The target was the ribosomal processing cysteine protease Prp from Spirochaetales, possibly represented here by only one of its domains. Proteases of this family are known for trimming the N-terminal extension from a protein of the large ribosomal subunit.

Target sequence: MITAVLCRHKDGALASCEVSGHAGFAPKGADIICAAVSTVMRTTVAVLEAESLTEQLIFIDNSEHGRLAFRAAEASSAYTEQMIFAADYLQKGLEIIAAEYPKYLKLRVKTVK

The binder was a nanobody of 122 residues, a single antibody domain that usually meets its target through three loops, CDR1, CDR2 and CDR3. Both chains are numbered sequentially from their first residue, so the binder's numbers do not follow an antibody numbering scheme.

Starting design: QVQLVESGGGVVQAGGSLRLSCAASGSVSKIKVMAWYRQAPGNVRRLVAAILAKSGATNYEDSVRGRFTISRDNAENTVSLQMNSLKPEDTAIYYCNVVEDTGRLGGFAFSWGQGTQVTVSS

The two are predicted to dock like this:
Amino acid sequence: MITAVLCRHKDGALASCEVSGHAGFAPKGADIICAAVSTVMRTTVAVLEAESLTEQLIFIDNSEHGRLAFRAAEASSAYTEQMIFAADYLQKGLEIIAAEYPKYLKLRVKTVK
Amino acid sequence: QVQLVESGGGVVQAGGSLRLSCAASGSVSKIKVMAWYRQAPGNVRRLVAAILAKSGATNYEDSVRGRFTISRDNAENTVSLQMNSLKPEDTAIYYCNVVEDTGRLGGFAFSWGQGTQVTVSS
């Protein structure tokens, strides 16, 4: 089971996203669910990088095993609309995967300060 | 590609201060984030503080905000954590962390130090 926790500010802007666990869908190297989640996460980062917004992200690895997390910098309010779009894209991508593979991905969305 | 050397841990009385230091060497030009994590016995490793390499923007765990200060010396590629008003619950192994841009689209690499023990006695 992969658990994804997406945190958004009250205005909808991306606050953080943490993905942990292992899907166990297929043998190592062929796990399409892990690949799909990784792709959505990395694509979100890539779009923000193309907009020169990576200075607004803090990339955090909170464990050695199957964990990827990132968090927006505390002083990122200048880019609120871009961060709302990034959160919308990331949430929709994870929802699509969770709907197709509910035994392997659980998404939780939280509102934070 | 990045090598991390931590120092500054030790034993201190509650209310005291410590300064942790982490020197980064190797391919340091691609560093985007430098951070400190900590792991108390029986718990998972958690973010304490992080600093963005270019902008200097910071992020702190709520329990350390106002007591700990993360800073970076760009000339020496060193990240430091000044820990003031230490409490027994700050007792943990503290790990330096670096996030590098690998040059591939959306690609990042993570490097970890070996950890330094901080013990706060009451």

Every structure and every outcome described below was computed, not measured, and whether any of these nanobodies truly binds is unknown. The starting design had no reliably predicted placement on the target, so none of its residues could be assigned a trustworthy contact. It served as the first current lead. Each mutant was built on the current lead of its moment and compared with it.

## Mutant 1: V33→W and T58→M

In the presence of V33→W and T58→M, binding to the target was predicted to be diminished, and the current lead was retained. V33 lay in CDR1 and T58 in CDR2. The first substitution replaced a small apolar side chain with a large aromatic one, and the second replaced a small polar side chain with a longer, apolar one. Neither the old nor the new complex was placed confidently, so the contacts could not explain the loss or divide it between the two.

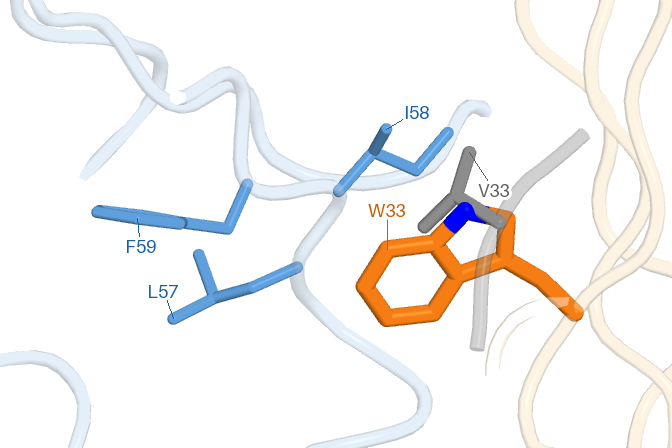
V33→W, with the old side chain in gray, the new one in orange and target residues L57, I58 and F59 in blue. The close-ups each come from a single predicted structure, whose polar contacts are dashed; the text follows the consensus of the predictions, so the two can differ.

## Mutant 2: F110→D

Predicted binding by the F110→D variant trailed that of the current lead, which was kept. F110 belonged to CDR3. The substitution removed a large, apolar aromatic ring and left a short, negatively charged side chain. With no dependable pose before or after, the loss of apolar surface was only a possible reason.

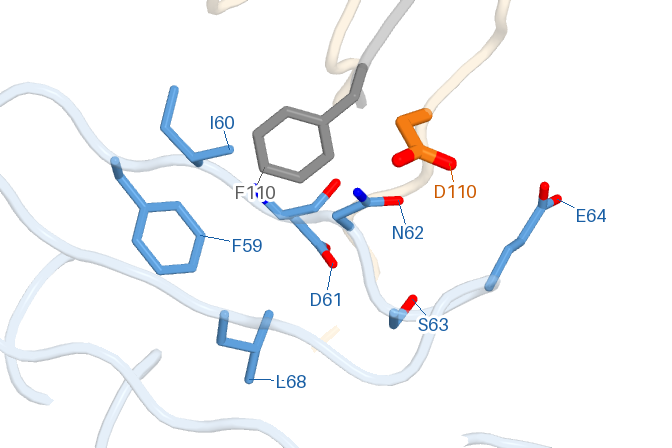
F110→D, shown with target residues F59, I60, D61, N62, S63, E64 and L68.

## Mutant 3: L52→I

In terms of predicted binding, L52→I was a step backward from the current lead and was not carried forward. This CDR2 substitution was conservative: leucine and isoleucine are both apolar and equal in size, differing only in where the side chain branches. The placement remained uncertain, and no contact accounted for the result.

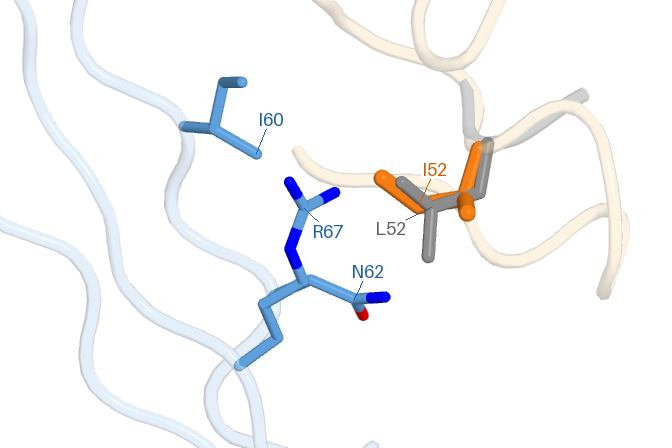
L52→I, with the old binder laid onto the new pose, near target residues I60, N62 and R67.

## Mutant 4: T58→I and F110→L

For the variant carrying T58→I in CDR2 and F110→L in CDR3, the predicted result was a loss relative to the current lead, which stayed in place. T58→I exchanged a polar side chain for an apolar one. F110→L kept the apolar character of the position but gave up the aromatic ring. The pose was again unreliable, and the two effects could not be separated.

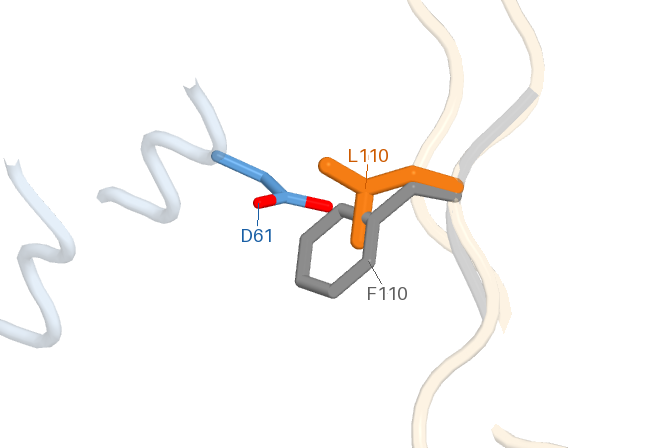
F110→L, with the old binder laid onto the new pose, near target residue D61.

## Mutant 5: S55→K and F110→Y

With S55→K and F110→Y, the binder was predicted to end up binding worse, and neither substitution was retained. In CDR2, S55→K introduced a long, positively charged side chain. In CDR3, F110→Y preserved the ring but added a polar hydroxyl. Without a confident pose on either side of the comparison, the loss could not be traced to one of them.

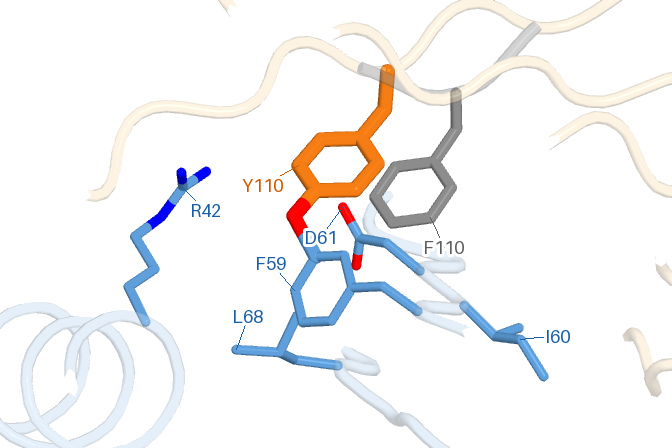
F110→Y, shown with target residues R42, F59, I60, D61 and L68.

## Mutant 6: G107→E

When G107→E was introduced into the current lead, predicted binding was left essentially unchanged, and the lead was not replaced. The substitution put a negatively charged side chain at a CDR3 position that had carried none. The pose was still unresolved, so what either residue did at the interface remained unknown.

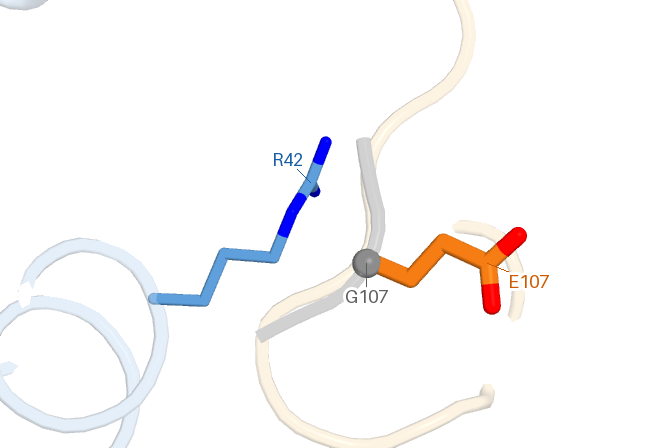
G107→E, shown with target residue R42.

## Mutant 7: V33→Q

In the presence of V33→Q, predicted binding appeared greatly enhanced, and this mutant became the current lead. It was also placed confidently, which allowed its contacts to be read. From CDR1, the side chain of Q33 formed a hydrogen bond to the backbone of target F59 and lay against target I58. Valine could not have made that hydrogen bond through its side chain, so the added polarity probably contributed. How V33 itself had sat was unknown.

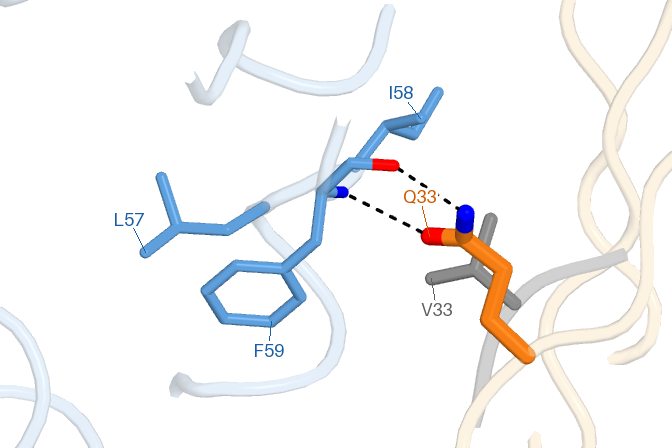
V33→Q, shown with target residues L57, I58 and F59.

## Mutant 8: G106→A and G107→F

Predicted binding by the G106→A, G107→F variant resembled that of the current lead, and the two CDR3 substitutions were not carried forward. In the lead, G106 had made only slight contact with target R42, V45, A46 and E49, and G107 had grazed R42. In the mutant, A106 formed a backbone hydrogen bond to R42 and rested against R42, V45 and A46, while F107 covered part of R42. The neighboring F108 also reached V45. Why these additional contacts brought no predicted gain was not evident from the pose.

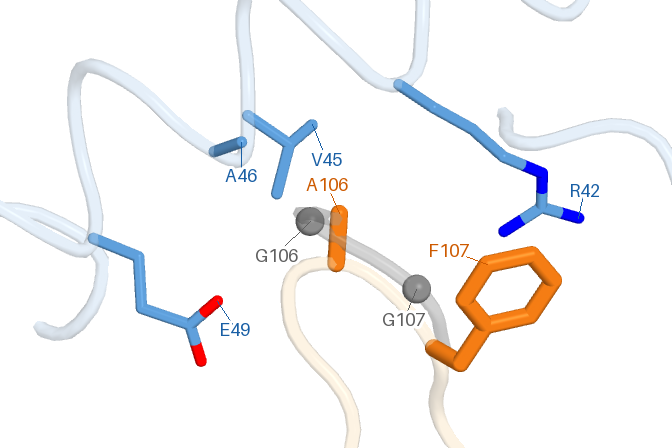
G106→A and G107→F, shown with target residues R42, V45, A46 and E49.

## Mutant 9: G107→D

In terms of predicted binding, G107→D was neither a gain nor a loss relative to the current lead, which was kept. G107 had only brushed target R42, whereas D107 made fuller contact with it. Aspartate and arginine carry opposite charges, but no salt bridge was seen between them, which may be why the change counted for little.

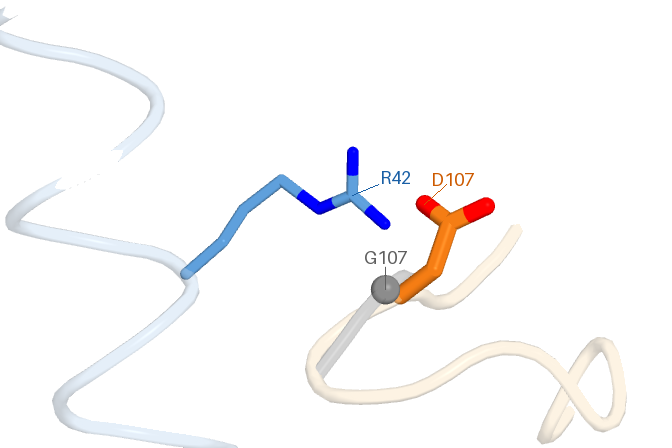
G107→D, shown with target residue R42.

## Mutant 10: F108→E

For the F108→E variant, the predicted result was a loss relative to the current lead, and the substitution was dropped. In CDR3, F108 had lain against target F59 and L68. E108 kept the contact with F59, lost the one with L68 and came close to target E49, which is also negative. Elsewhere, S55 lost both of its hydrogen bonds to target E55, while N59 gained contact with target R71. Repulsion between E108 and E49 was a likely contributor.

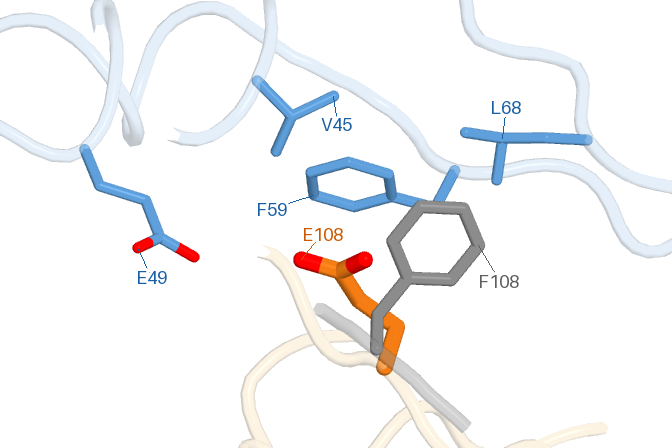
F108→E, shown with target residues V45, E49, F59 and L68.

## Mutant 11: F108→Y

With F108→Y, the binder was predicted to bind about as well as before, so the current lead stood. Y108 remained against target F59 and exchanged the contact with L68 for one with V45. The ring was preserved and one apolar neighbor replaced another, which may be why little changed.

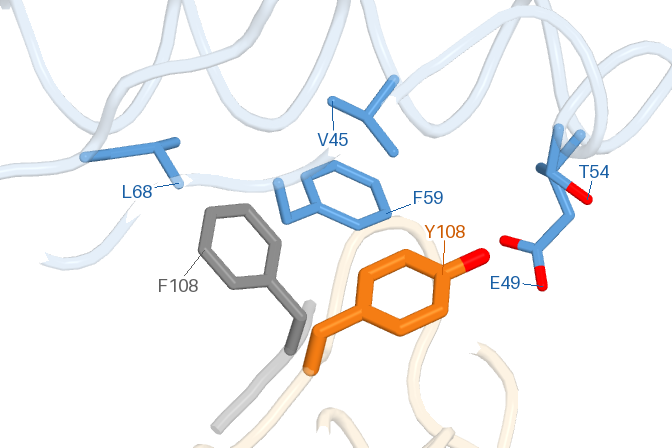
F108→Y, shown with target residues V45, E49, T54, F59 and L68.

## Mutant 12: L52→K and S55→R

When L52→K and S55→R were introduced into the current lead, predicted binding was left essentially unchanged, and neither was retained. Both positions lay in CDR2. L52 had contacted target E55 and I58; K52 kept both, added L57 and formed a side-chain hydrogen bond to the backbone of L57. S55 had bonded to E55 through both its backbone and its side chain, and R55 kept only the backbone bond. The gain at one position may have offset the loss at the other.

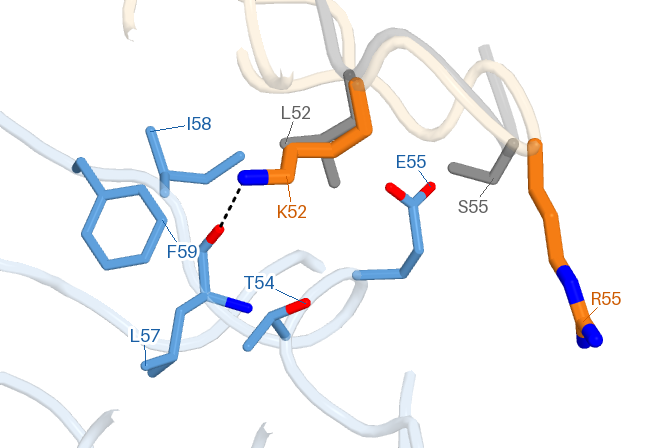
L52→K and S55→R, shown with target residues T54, E55, L57, I58 and F59.

## Mutant 13: L52→R and N59→P

In the presence of L52→R and N59→P, predicted binding appeared diminished, and the current lead was kept. R52 gained a salt bridge with target E55, side-chain hydrogen bonds to the backbone of T54 and L57, and contact with F59, while still touching E55 and I58. At the other end of CDR2, N59 had contacted I58 and hydrogen-bonded to target R71; P59 kept only the contact with I58. Proline's side chain cannot form such a bond, so that loss may have mattered, although the pairing left its share uncertain.

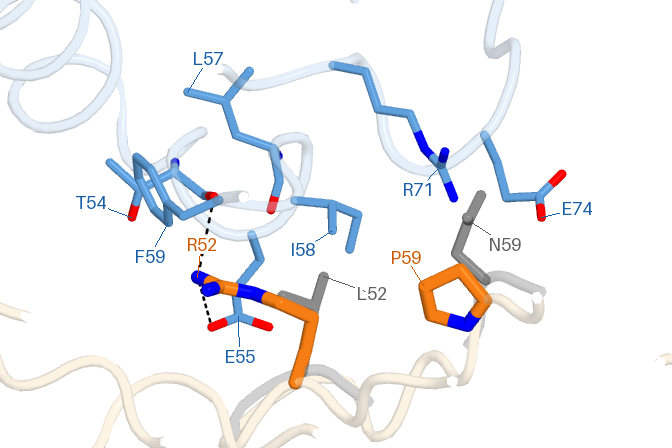
L52→R and N59→P, shown with target residues T54, E55, L57, I58, F59, R71 and E74.

## Mutant 14: T58→W

Predicted binding by the T58→W variant resembled that of the current lead, which was not replaced. T58 had made only marginal contact with target E74. W58 lay more fully against E74, and a hydrogen bond joined the two backbones. Meanwhile, N59 lost its contact with I58, V99 its contact with F59, and F108 its contact with L68. These losses may have cancelled what the larger side chain gained.

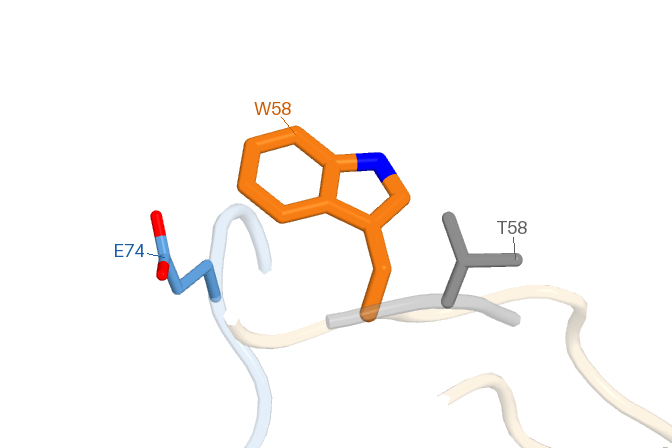
T58→W, shown with target residue E74.

## Mutant 15: L105→P and F108→R

In terms of predicted binding, the pair L105→P and F108→R was an improvement over the current lead, and the mutant took its place. Both substitutions were in CDR3. L105 had scarcely touched target R42 and A46, whereas P105 formed a backbone hydrogen bond to R42. R108 gave up the contact with L68, kept the one with F59 and formed a salt bridge with E49. The attraction of opposite charges at E49 probably helped, but the two substitutions were never tested apart.

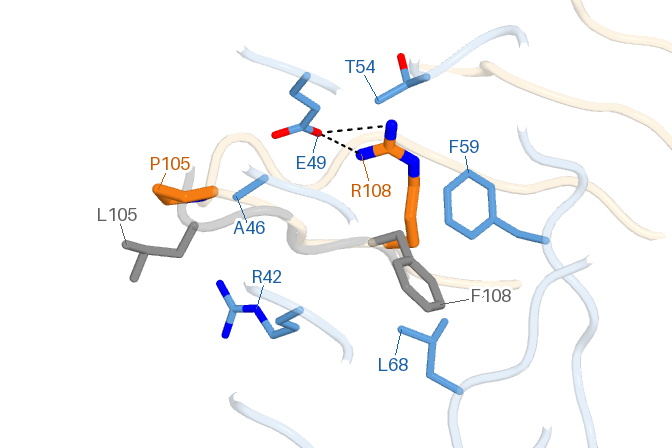
L105→P and F108→R, shown with target residues R42, A46, E49, T54, F59 and L68.

## Mutant 16: G107→L

For the G107→L variant, the predicted result was parity with the current lead, which remained in place. L107 touched target R42 as lightly as glycine had. Binder D101 no longer sat close to the like-charged target E49, yet this brought no visible benefit. An apolar side chain probably had little to offer beside a charged arginine.

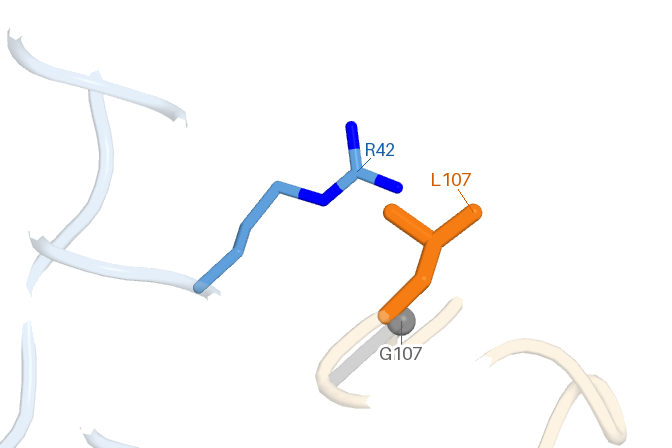
G107→L, shown with target residue R42.

## Mutant 17: T58→G

With T58→G, the binder was predicted to end up binding better, and this mutant became the current lead. G58 itself touched target E74 no more than threonine had. The changes lay elsewhere in CDR2: A53 and K54 each gained a backbone hydrogen bond to target E55, while N59 lost its hydrogen bond to R71. The smaller residue may have let the loop settle more favorably, though the contacts did not prove it.

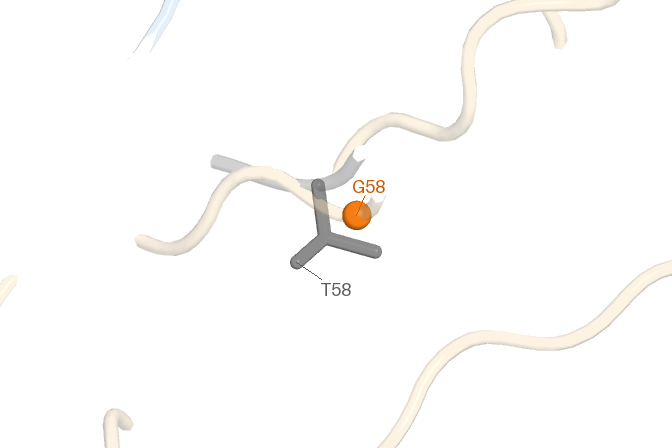
T58→G, with no target residue close enough to be drawn.

## The resulting design and what the target favored

The last mutant was the best design overall, with predicted binding far better than that of the starting design. It carried V33→Q, T58→G, L105→P and F108→R.

Final design: QVQLVESGGGVVQAGGSLRLSCAASGSVSKIKQMAWYRQAPGNVRRLVAAILAKSGAGNYEDSVRGRFTISRDNAENTVSLQMNSLKPEDTAIYYCNVVEDTGRPGGRAFSWGQGTQVTVSS

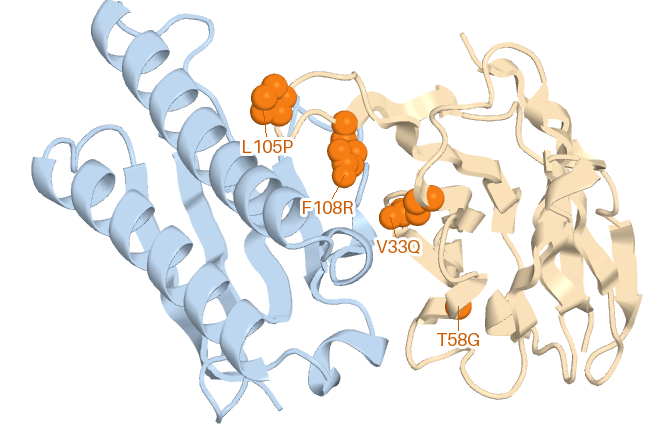
The whole final complex, with the target in pale blue, the binder in pale orange and the side chains that differ from the start as orange spheres.

The predictions favored a binder that combined apolar contact with well-placed polar groups. Around target I58 and F59, position 33 called for a polar side chain able to reach the backbone of F59, as glutamine did. Position 110 favored phenylalanine, which lay against F59, I60 and D61 in the final pose. Aspartate, leucine and tyrosine there all accompanied losses, although only aspartate was tested alone.

Target E49 favored a positive partner. At position 108, arginine came with a gain, the aromatic tyrosine was tolerated and glutamate was unfavorable. The credit for arginine remains shared with P105, whose backbone bonded to R42. Position 107 seemed indifferent: acidic, aromatic and aliphatic side chains all left predicted binding about the same.

In CDR2, target E55 was held largely by backbone hydrogen bonds from A53, K54 and S55, with a further bond from the serine side chain. No replacement at L52 or S55 brought a gain, so the predictions favored keeping both. Position 58 favored glycine, while larger side chains there never helped. N59 bonded to the backbone of E74 in the final pose, and proline in its place accompanied a loss, though only alongside L52→R.

For further designs, the predictions thus favored keeping these contacts, matching E49 with positive charge, and avoiding negative charge at position 108 and bulk at position 58.